Target, a DUF2262 domain-containing protein from Capnocytophaga (possibly a single domain of it): MKTITSNDLKNNQATILFNENPLTLVLEPDGEPLENTLKLTNSLIPRLNEMDGKAKKYLAKECLDTYNNKIRGEDKARLDLHSFENQLVLDEISFVGDDFMLFFYKGILEDFTWMASSSDGENFDEFDILT

Starting design, a 75-residue minibinder: MDAYELMRMAVMVSKRYGPKVPLVLSHMILVNAVEMSEEEIQEHKEEVLEEYGEEYEELEEIIDDLIESLKEALQ

Predicted complex (target, then binder):
Amino acid sequence: MKTITSNDLKNNQATILFNENPLTLVLEPDGEPLENTLKLTNSLIPRLNEMDGKAKKYLAKECLDTYNNKIRGEDKARLDLHSFENQLVLDEISFVGDDFMLFFYKGILEDFTWMASSSDGENFDEFDILT
Amino acid sequence: MDAYELMRMAVMVSKRYGPKVPLVLSHMILVNAVEMSEEEIQEHKEEVLEEYGEEYEELEEIIDDLIESLKEALQ
Repeated sequence: MKTITSNDLKNNQATILFNENPLTLVLEPDGEPLENTLKLTNSLIPRLNEMDGKAKKYLAKECLDTYNNKIRGEDKARLDLHSFENQLVLDEISFVGDDFMLFFYKGILEDFTWMASSSDGENFDEFDILT
Repeated sequence: MDAYELMRMAVMVSKRYGPKVPLVLSHMILVNAVEMSEEEIQEHKEEVLEEYGEEYEELEEIIDDLIESLKEALQ
């Protein structure tokens, strides 16, 4: 994947292709120079396949029981860890400051977004389900 | 504002205080406040503090910063 420069951004955003889908990259400097947020973004891009896999495993671990027992209702089939992971499609990554990443996923239930966040650029430590 | 923008705002406020309050709680506060009047926001703040204030020491300051950030974004 290619390095993203400030000239590649429109409104601090860029779109790339990832696994044949559009992926939106959103940069929020939050008082840091934009270059610091770009450095975070560019450090992630070569590891994107790895980090996508980690985020999906994290979301499945944290969310599968809630999905099966509370969210899906009676209209949708139960999932296992593998099928939950495989249905997630990365929609957007937000980079905040010089250290925070938010991975937003679609694909499980039409109106739901599944978010995993990392405060250290390596491990996912919080999640949320957005509707 | 959409849900992604509100989550980024929750992160920006959370970074000022460290991991004092779960991101999920900060996001919930913002999502509820987006459509509220000033009076409703103060009632919402009081309800959150009543339920979670003993658990999270700096929660009132965090709520105030979340609301202020939201107001600035909505101008």

The site is made mostly of target strands. It has a hydrophobic patch (Val96, Phe100, Leu102, Phe104, Met115) and many acidic residues (Glu28, Asp30, Asp91, Glu92, Asp99, Glu126, Asp128). The starting binder meets it with Ala3, Tyr4, Met7, Arg8, Val11, Met12 and Lys15 from helix 1, and Leu23, Val24 and His27 from helix 2.

All structures and binding outcomes here are computed, not measured. Each trial makes a change to the incumbent, the best design so far, and is compared with it.

Trial 1 is Arg8Ile, in helix 1, and predicted affinity falls. The binder's arginine lies against target Val26 and Ser94, hydrogen bonds to Ser94 and forms a salt bridge with Glu92. Isoleucine touches Glu28 and Ser94 but can make neither polar interaction, which probably explains the loss. The starting design stays.

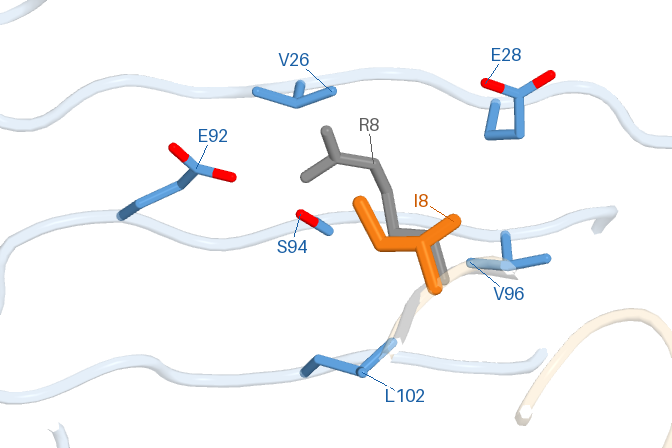
Arg8Ile near target Val26, Glu28, Glu92 and Ser94, with the old side chain gray, the new one orange and target residues blue, as in all close-ups. In every panel, a dashed line is a polar contact in that particular model; the discussion ignores those that don't recur across predictions.

Trial 2, His27Ala in helix 2, makes the modelled interaction much weaker. The histidine hydrogen bonds to target Asp128 and rests on Leu130. With alanine, the binder has no reliable placement on the target. A methyl group presumably cannot cover this part of the surface, and His27 is retained.

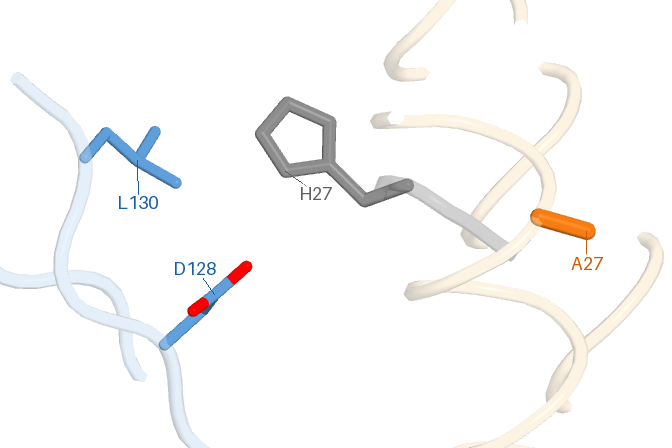
His27Ala laid onto the earlier design's pose, with target Asp128 and Leu130.

In trial 3, Met12Lys in helix 1, predicted affinity rises. Methionine only leans on target Asp30. Lysine keeps that contact and also reaches Glu28, forming a salt bridge, while binder Leu23 picks up a contact with target Phe100. A long, positively charged side chain seems a better match for these carboxylates than a neutral one. The Lys12 design becomes the incumbent.

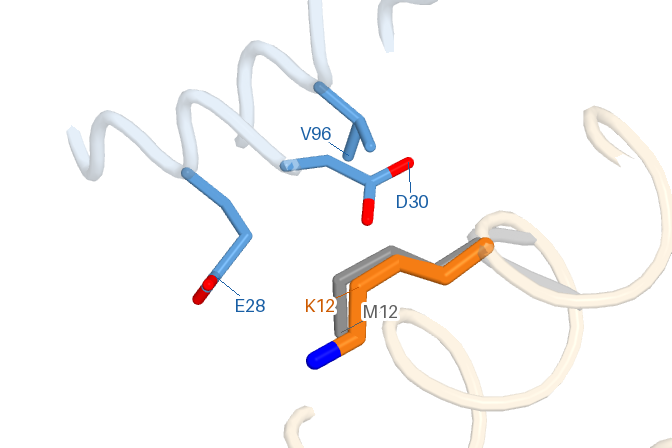
Met12Lys with target Glu28, Asp30 and Val96.

Trial 4 changes the same position with Lys12Arg, and the modelled interaction gets weaker. Arginine preserves the salt bridge to target Glu28 and the contact with Asp30. Elsewhere, binder Arg8 also pairs with Glu28, and Leu23 stops packing against target Phe100 and Glu126. The larger guanidinium group may shift how the binder sits, at a cost to helix 2. Positive charge alone is not enough, and Lys12 stays.

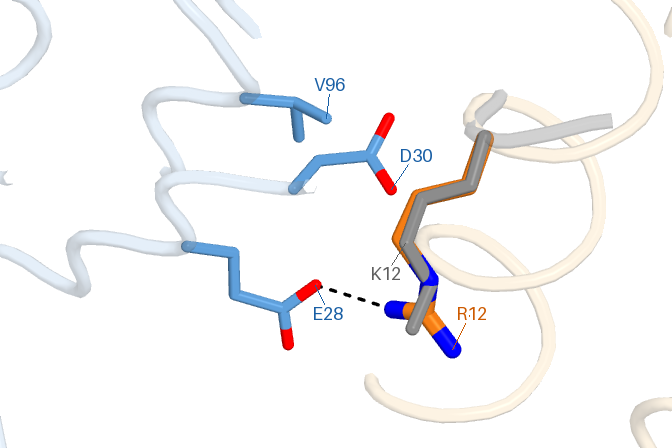
Lys12Arg with target Glu28, Asp30 and Val96.

With Tyr4Trp in trial 5, predicted affinity falls steeply. The tyrosine, near the start of helix 1, hydrogen bonds to target Asp91 and lies against Glu92, Phe104, Thr113 and Leu130. The tryptophan variant yields no trustworthy complex. Its wider ring may not fit among these neighbours, and it lacks the hydroxyl that can engage Asp91. The change is dropped.

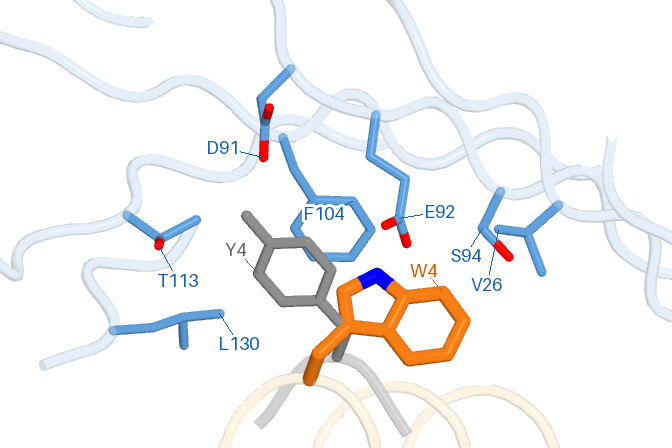
Tyr4Trp among target Asp91, Glu92, Phe104, Thr113 and Leu130.

Trial 6, Lys12His, leaves the modelled interaction far weaker. The binder's position becomes uncertain, so there are no new contacts to interpret. Histidine is shorter than lysine and mostly uncharged at neutral pH, making it an unlikely substitute in the salt bridge to target Glu28. The incumbent holds.

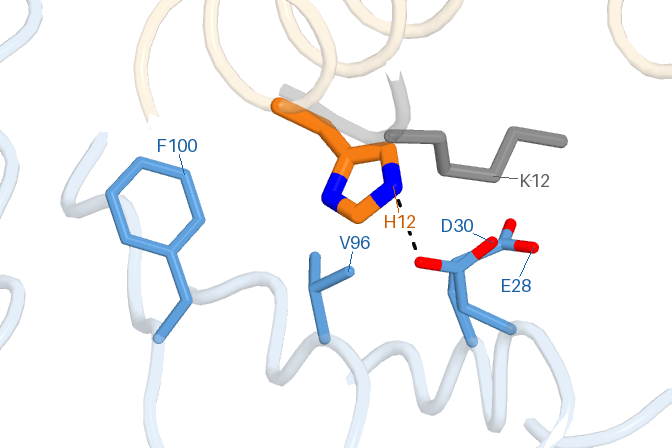
Lys12His with target Glu28, Asp30, Val96 and Phe100.

Trial 7 is Arg8Phe, and predicted affinity drops sharply. In the incumbent, the arginine contacts target Val26 and hydrogen bonds to Ser94, whereas phenylalanine gives no dependable binding geometry. Together with the isoleucine result, this suggests that a hydrophobic side chain cannot replace a flexible, charged hydrogen-bond donor here. Arg8 remains.

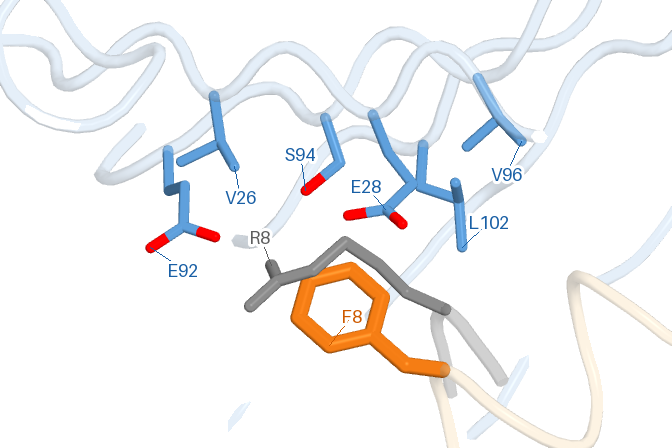
Arg8Phe with target Val26, Glu28, Glu92 and Ser94.

In trial 8, Val24Asn in helix 2, the modelled interaction gets stronger. Both side chains sit against target Asp128, and binder Leu23 loses its contact with Phe100, so the contacts do not explain the gain. A polar amide may be a more comfortable neighbour for a carboxylate than valine's methyl groups, although no new hydrogen bond appears. The incumbent now carries Lys12 and Asn24.

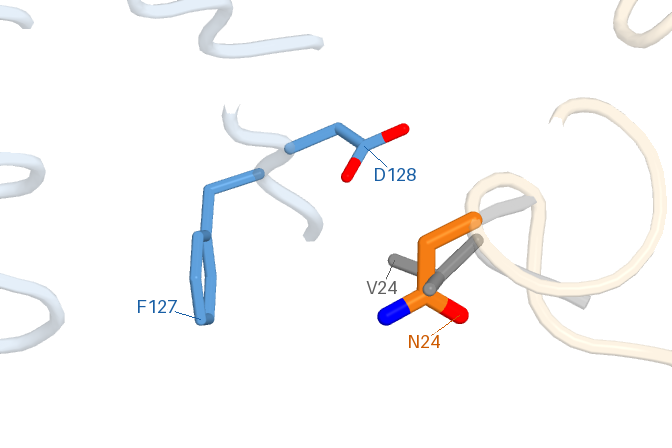
Val24Asn beside target Phe127 and Asp128.

Trial 9, Lys15Pro in helix 1, brings a large fall in predicted affinity. Lysine forms a salt bridge with target Asp99 and lies along Phe100, while proline makes no lasting contact with the target. Binder Leu23 also shifts its packing from Glu126 to Phe100. Proline removes the charge and lacks the backbone NH used in helical hydrogen bonding, and either effect could contribute. Lys15 is kept.

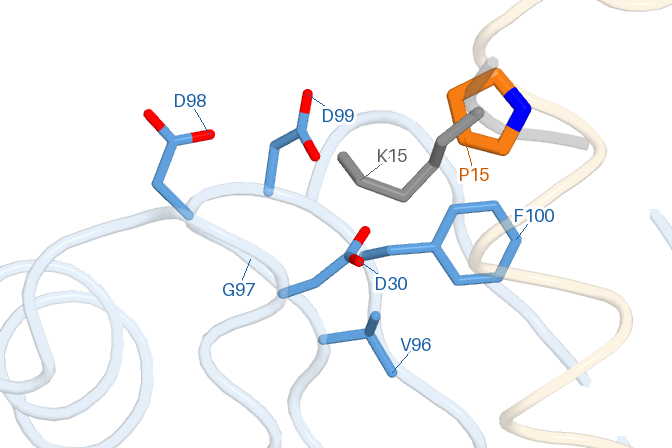
Lys15Pro near target Val96, Asp98, Asp99 and Phe100.

Trial 10 is Ser37Pro, and predicted affinity is essentially unchanged. This position lies in a binder loop away from the interface, where neither residue has a stable contact with the target. The loop appears to tolerate proline without benefiting from it, so the incumbent keeps serine.

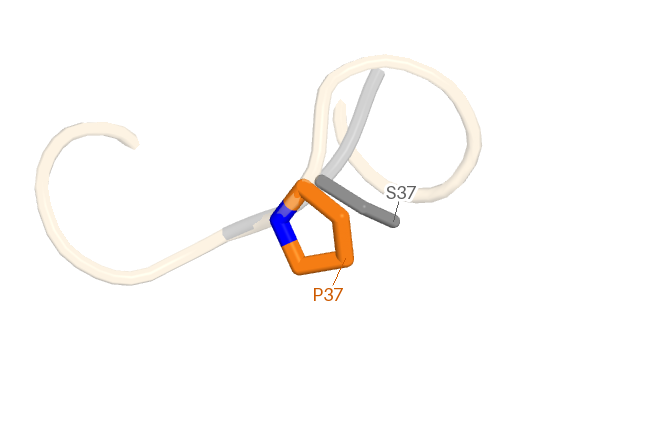
Ser37Pro, with no target residue close enough to be drawn.

After Tyr4Lys in trial 11, the modelled interaction is about as strong as before. Lysine gives up tyrosine's hydrogen bond to target Asp91 and its contact with Thr113. In exchange it forms salt bridges with Asp91 and Glu92, and it still lies against Glu92 and Phe104. Charge pairing seems to offset the loss of the ring. Unlike tryptophan, both residues offer a polar tip on a fairly narrow side chain. Tyr4 is carried forward.

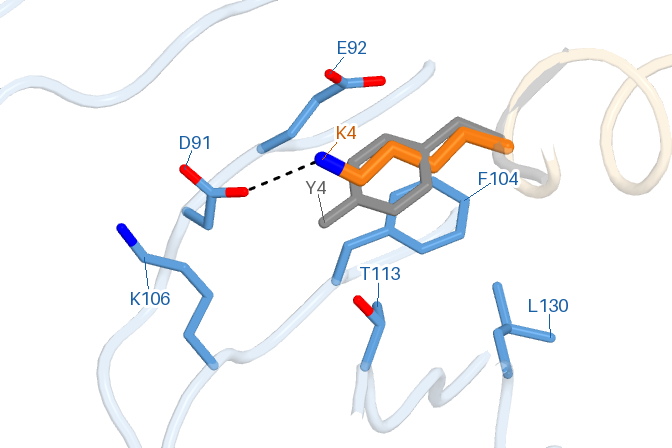
Tyr4Lys with target Asp91, Glu92, Phe104 and Thr113.

Trial 12, Leu23Lys in helix 2, sends predicted affinity far down. Leucine rests on target Glu126 and hydrogen bonds to it through the backbone. Lysine keeps these interactions, adds a salt bridge to Glu126 and touches Phe100, while binder His27 regains a hydrogen bond to Asp128 that the incumbent lacks. The contacts look favorable and do not account for the result. Leu23 stays.

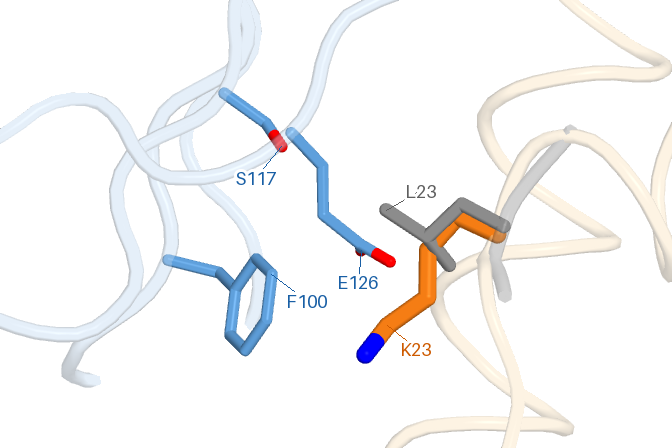
Leu23Lys with target Phe100, Ser117 and Glu126.

With Leu23Val in trial 13, the modelled interaction is again much weaker. Valine retains the backbone hydrogen bond and the packing at target Glu126. Binder Met7 gains a contact with Leu130, and His27 hydrogen bonds to Asp128. These contacts give no clear cause either. Since both a longer, charged residue and a shorter, β-branched one fare poorly, leucine's particular shape may matter, possibly within the binder's own fold. The incumbent is unchanged.

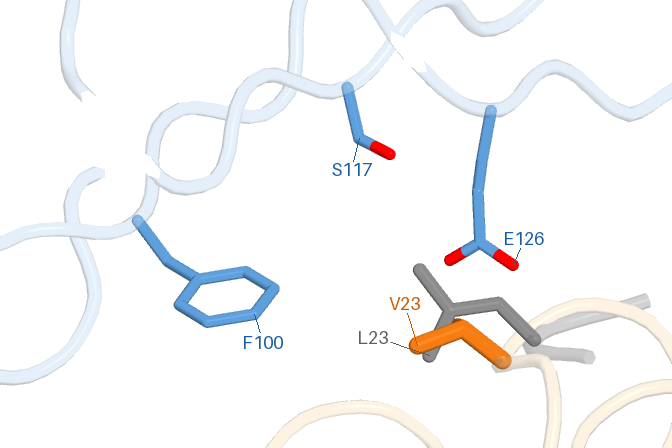
Leu23Val with target Phe100, Ser117 and Glu126.

Trial 14 is Pro22Asn, in the loop just before helix 2, and predicted affinity falls a long way. Proline only grazes target Glu126, and asparagine has no persistent target contact, although binder His27 hydrogen bonds to Asp128. So little direct contact is lost that a backbone effect is more plausible: proline's rigid ring may help position Leu23 and the helix that follows. Pro22 is retained.

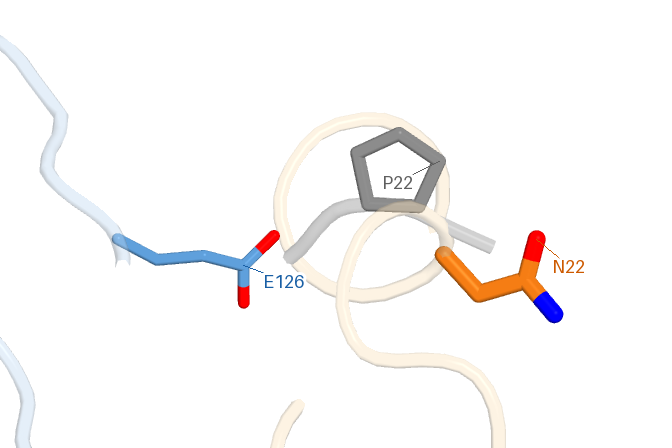
Pro22Asn near target Glu126.

Trial 15, Pro22Leu, also weakens the modelled interaction greatly. In place of a light touch on target Glu126, there is no well-defined complex at all. That both a polar and a hydrophobic replacement do badly supports the idea that proline's backbone constraint is what counts. The change is discarded.

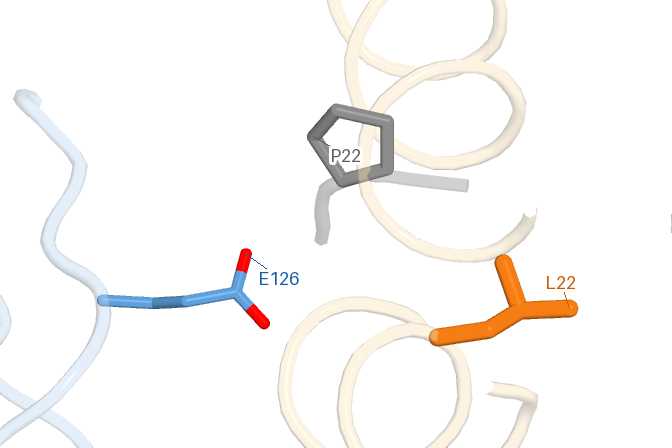
Pro22Leu laid onto the earlier design's pose, with target Glu126.

In trial 16, Asn24Ile, predicted affinity falls heavily. Isoleucine contacts target Asp128 just as asparagine does, and binder His27 gains its hydrogen bond to the same residue. Valine and isoleucine, both hydrophobic and β-branched, now trail asparagine at this position. The contacts do not separate them, but covering a carboxylate with a nonpolar group may be costly. Asn24 remains.

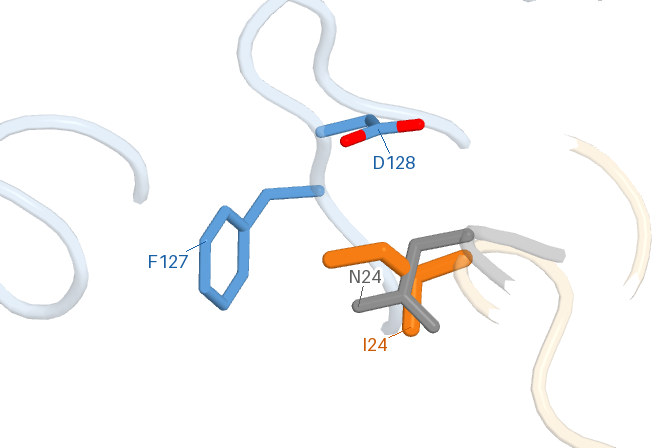
Asn24Ile beside target Phe127 and Asp128.

Trial 17 is Lys12Asn, and the modelled interaction gets far weaker. Asparagine still touches target Asp30 but loses Glu28, including the salt bridge. It probably lacks both the reach and the charge that lysine supplies, so Lys12 is kept.

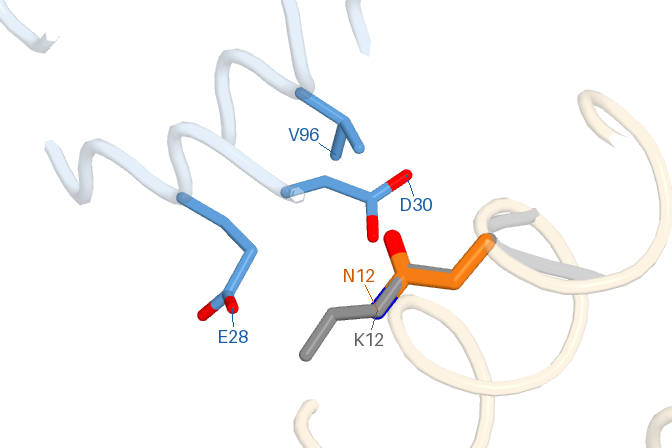
Lys12Asn with target Glu28, Asp30 and Val96.

The best design overall is Met12Lys/Val24Asn. Its predicted affinity is far higher than that of the starting design, and its interface is modelled with confidence.

Final design: MDAYELMRMAVKVSKRYGPKVPLNLSHMILVNAVEMSEEEIQEHKEEVLEEYGEEYEELEEIIDDLIESLKEALQ

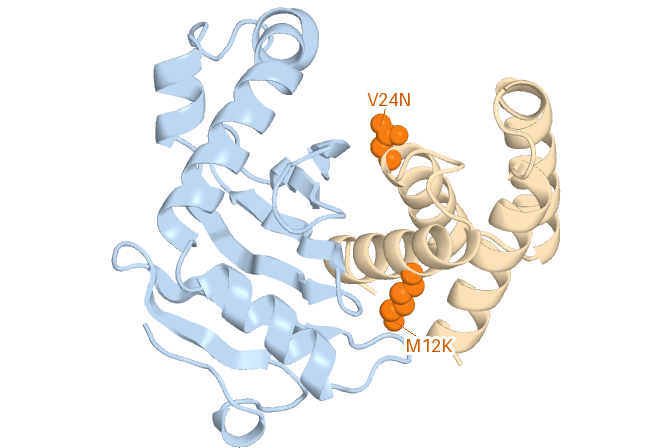
The final complex, with the target pale blue, the binder pale orange and the side chains that differ from the start shown as orange spheres.

Against this target, the predictions favor a hydrophobic centre bordered by basic and polar side chains. Binder Met7 and Val11 cover the hydrophobic patch and Ala3 meets target Leu130, though none of these was varied. Along helix 1, the preferred pairings are Arg8 with target Glu92 and Ser94, Lys12 with Glu28 and Asp30, and Lys15 with Asp99 and Phe100. Position 4 accepts tyrosine or lysine facing Asp91 and Glu92. Around the start of helix 2, the predictions favor a rigid Pro22, Leu23 against target Glu126, a polar Asn24 beside Asp128, and His27 on Leu130.

They disfavor tryptophan at 4, hydrophobic replacements at 8, proline at 15, β-branched hydrophobics at 24, alanine at 27, and every alternative tried at 12, 22 and 23, even the conservative ones. Extra polar contacts are no guarantee of higher predicted affinity: the salt bridge from Lys23 accompanies a large loss, and the hydrogen bond from His27 to target Asp128 appears in several poorer variants while the final design does without it.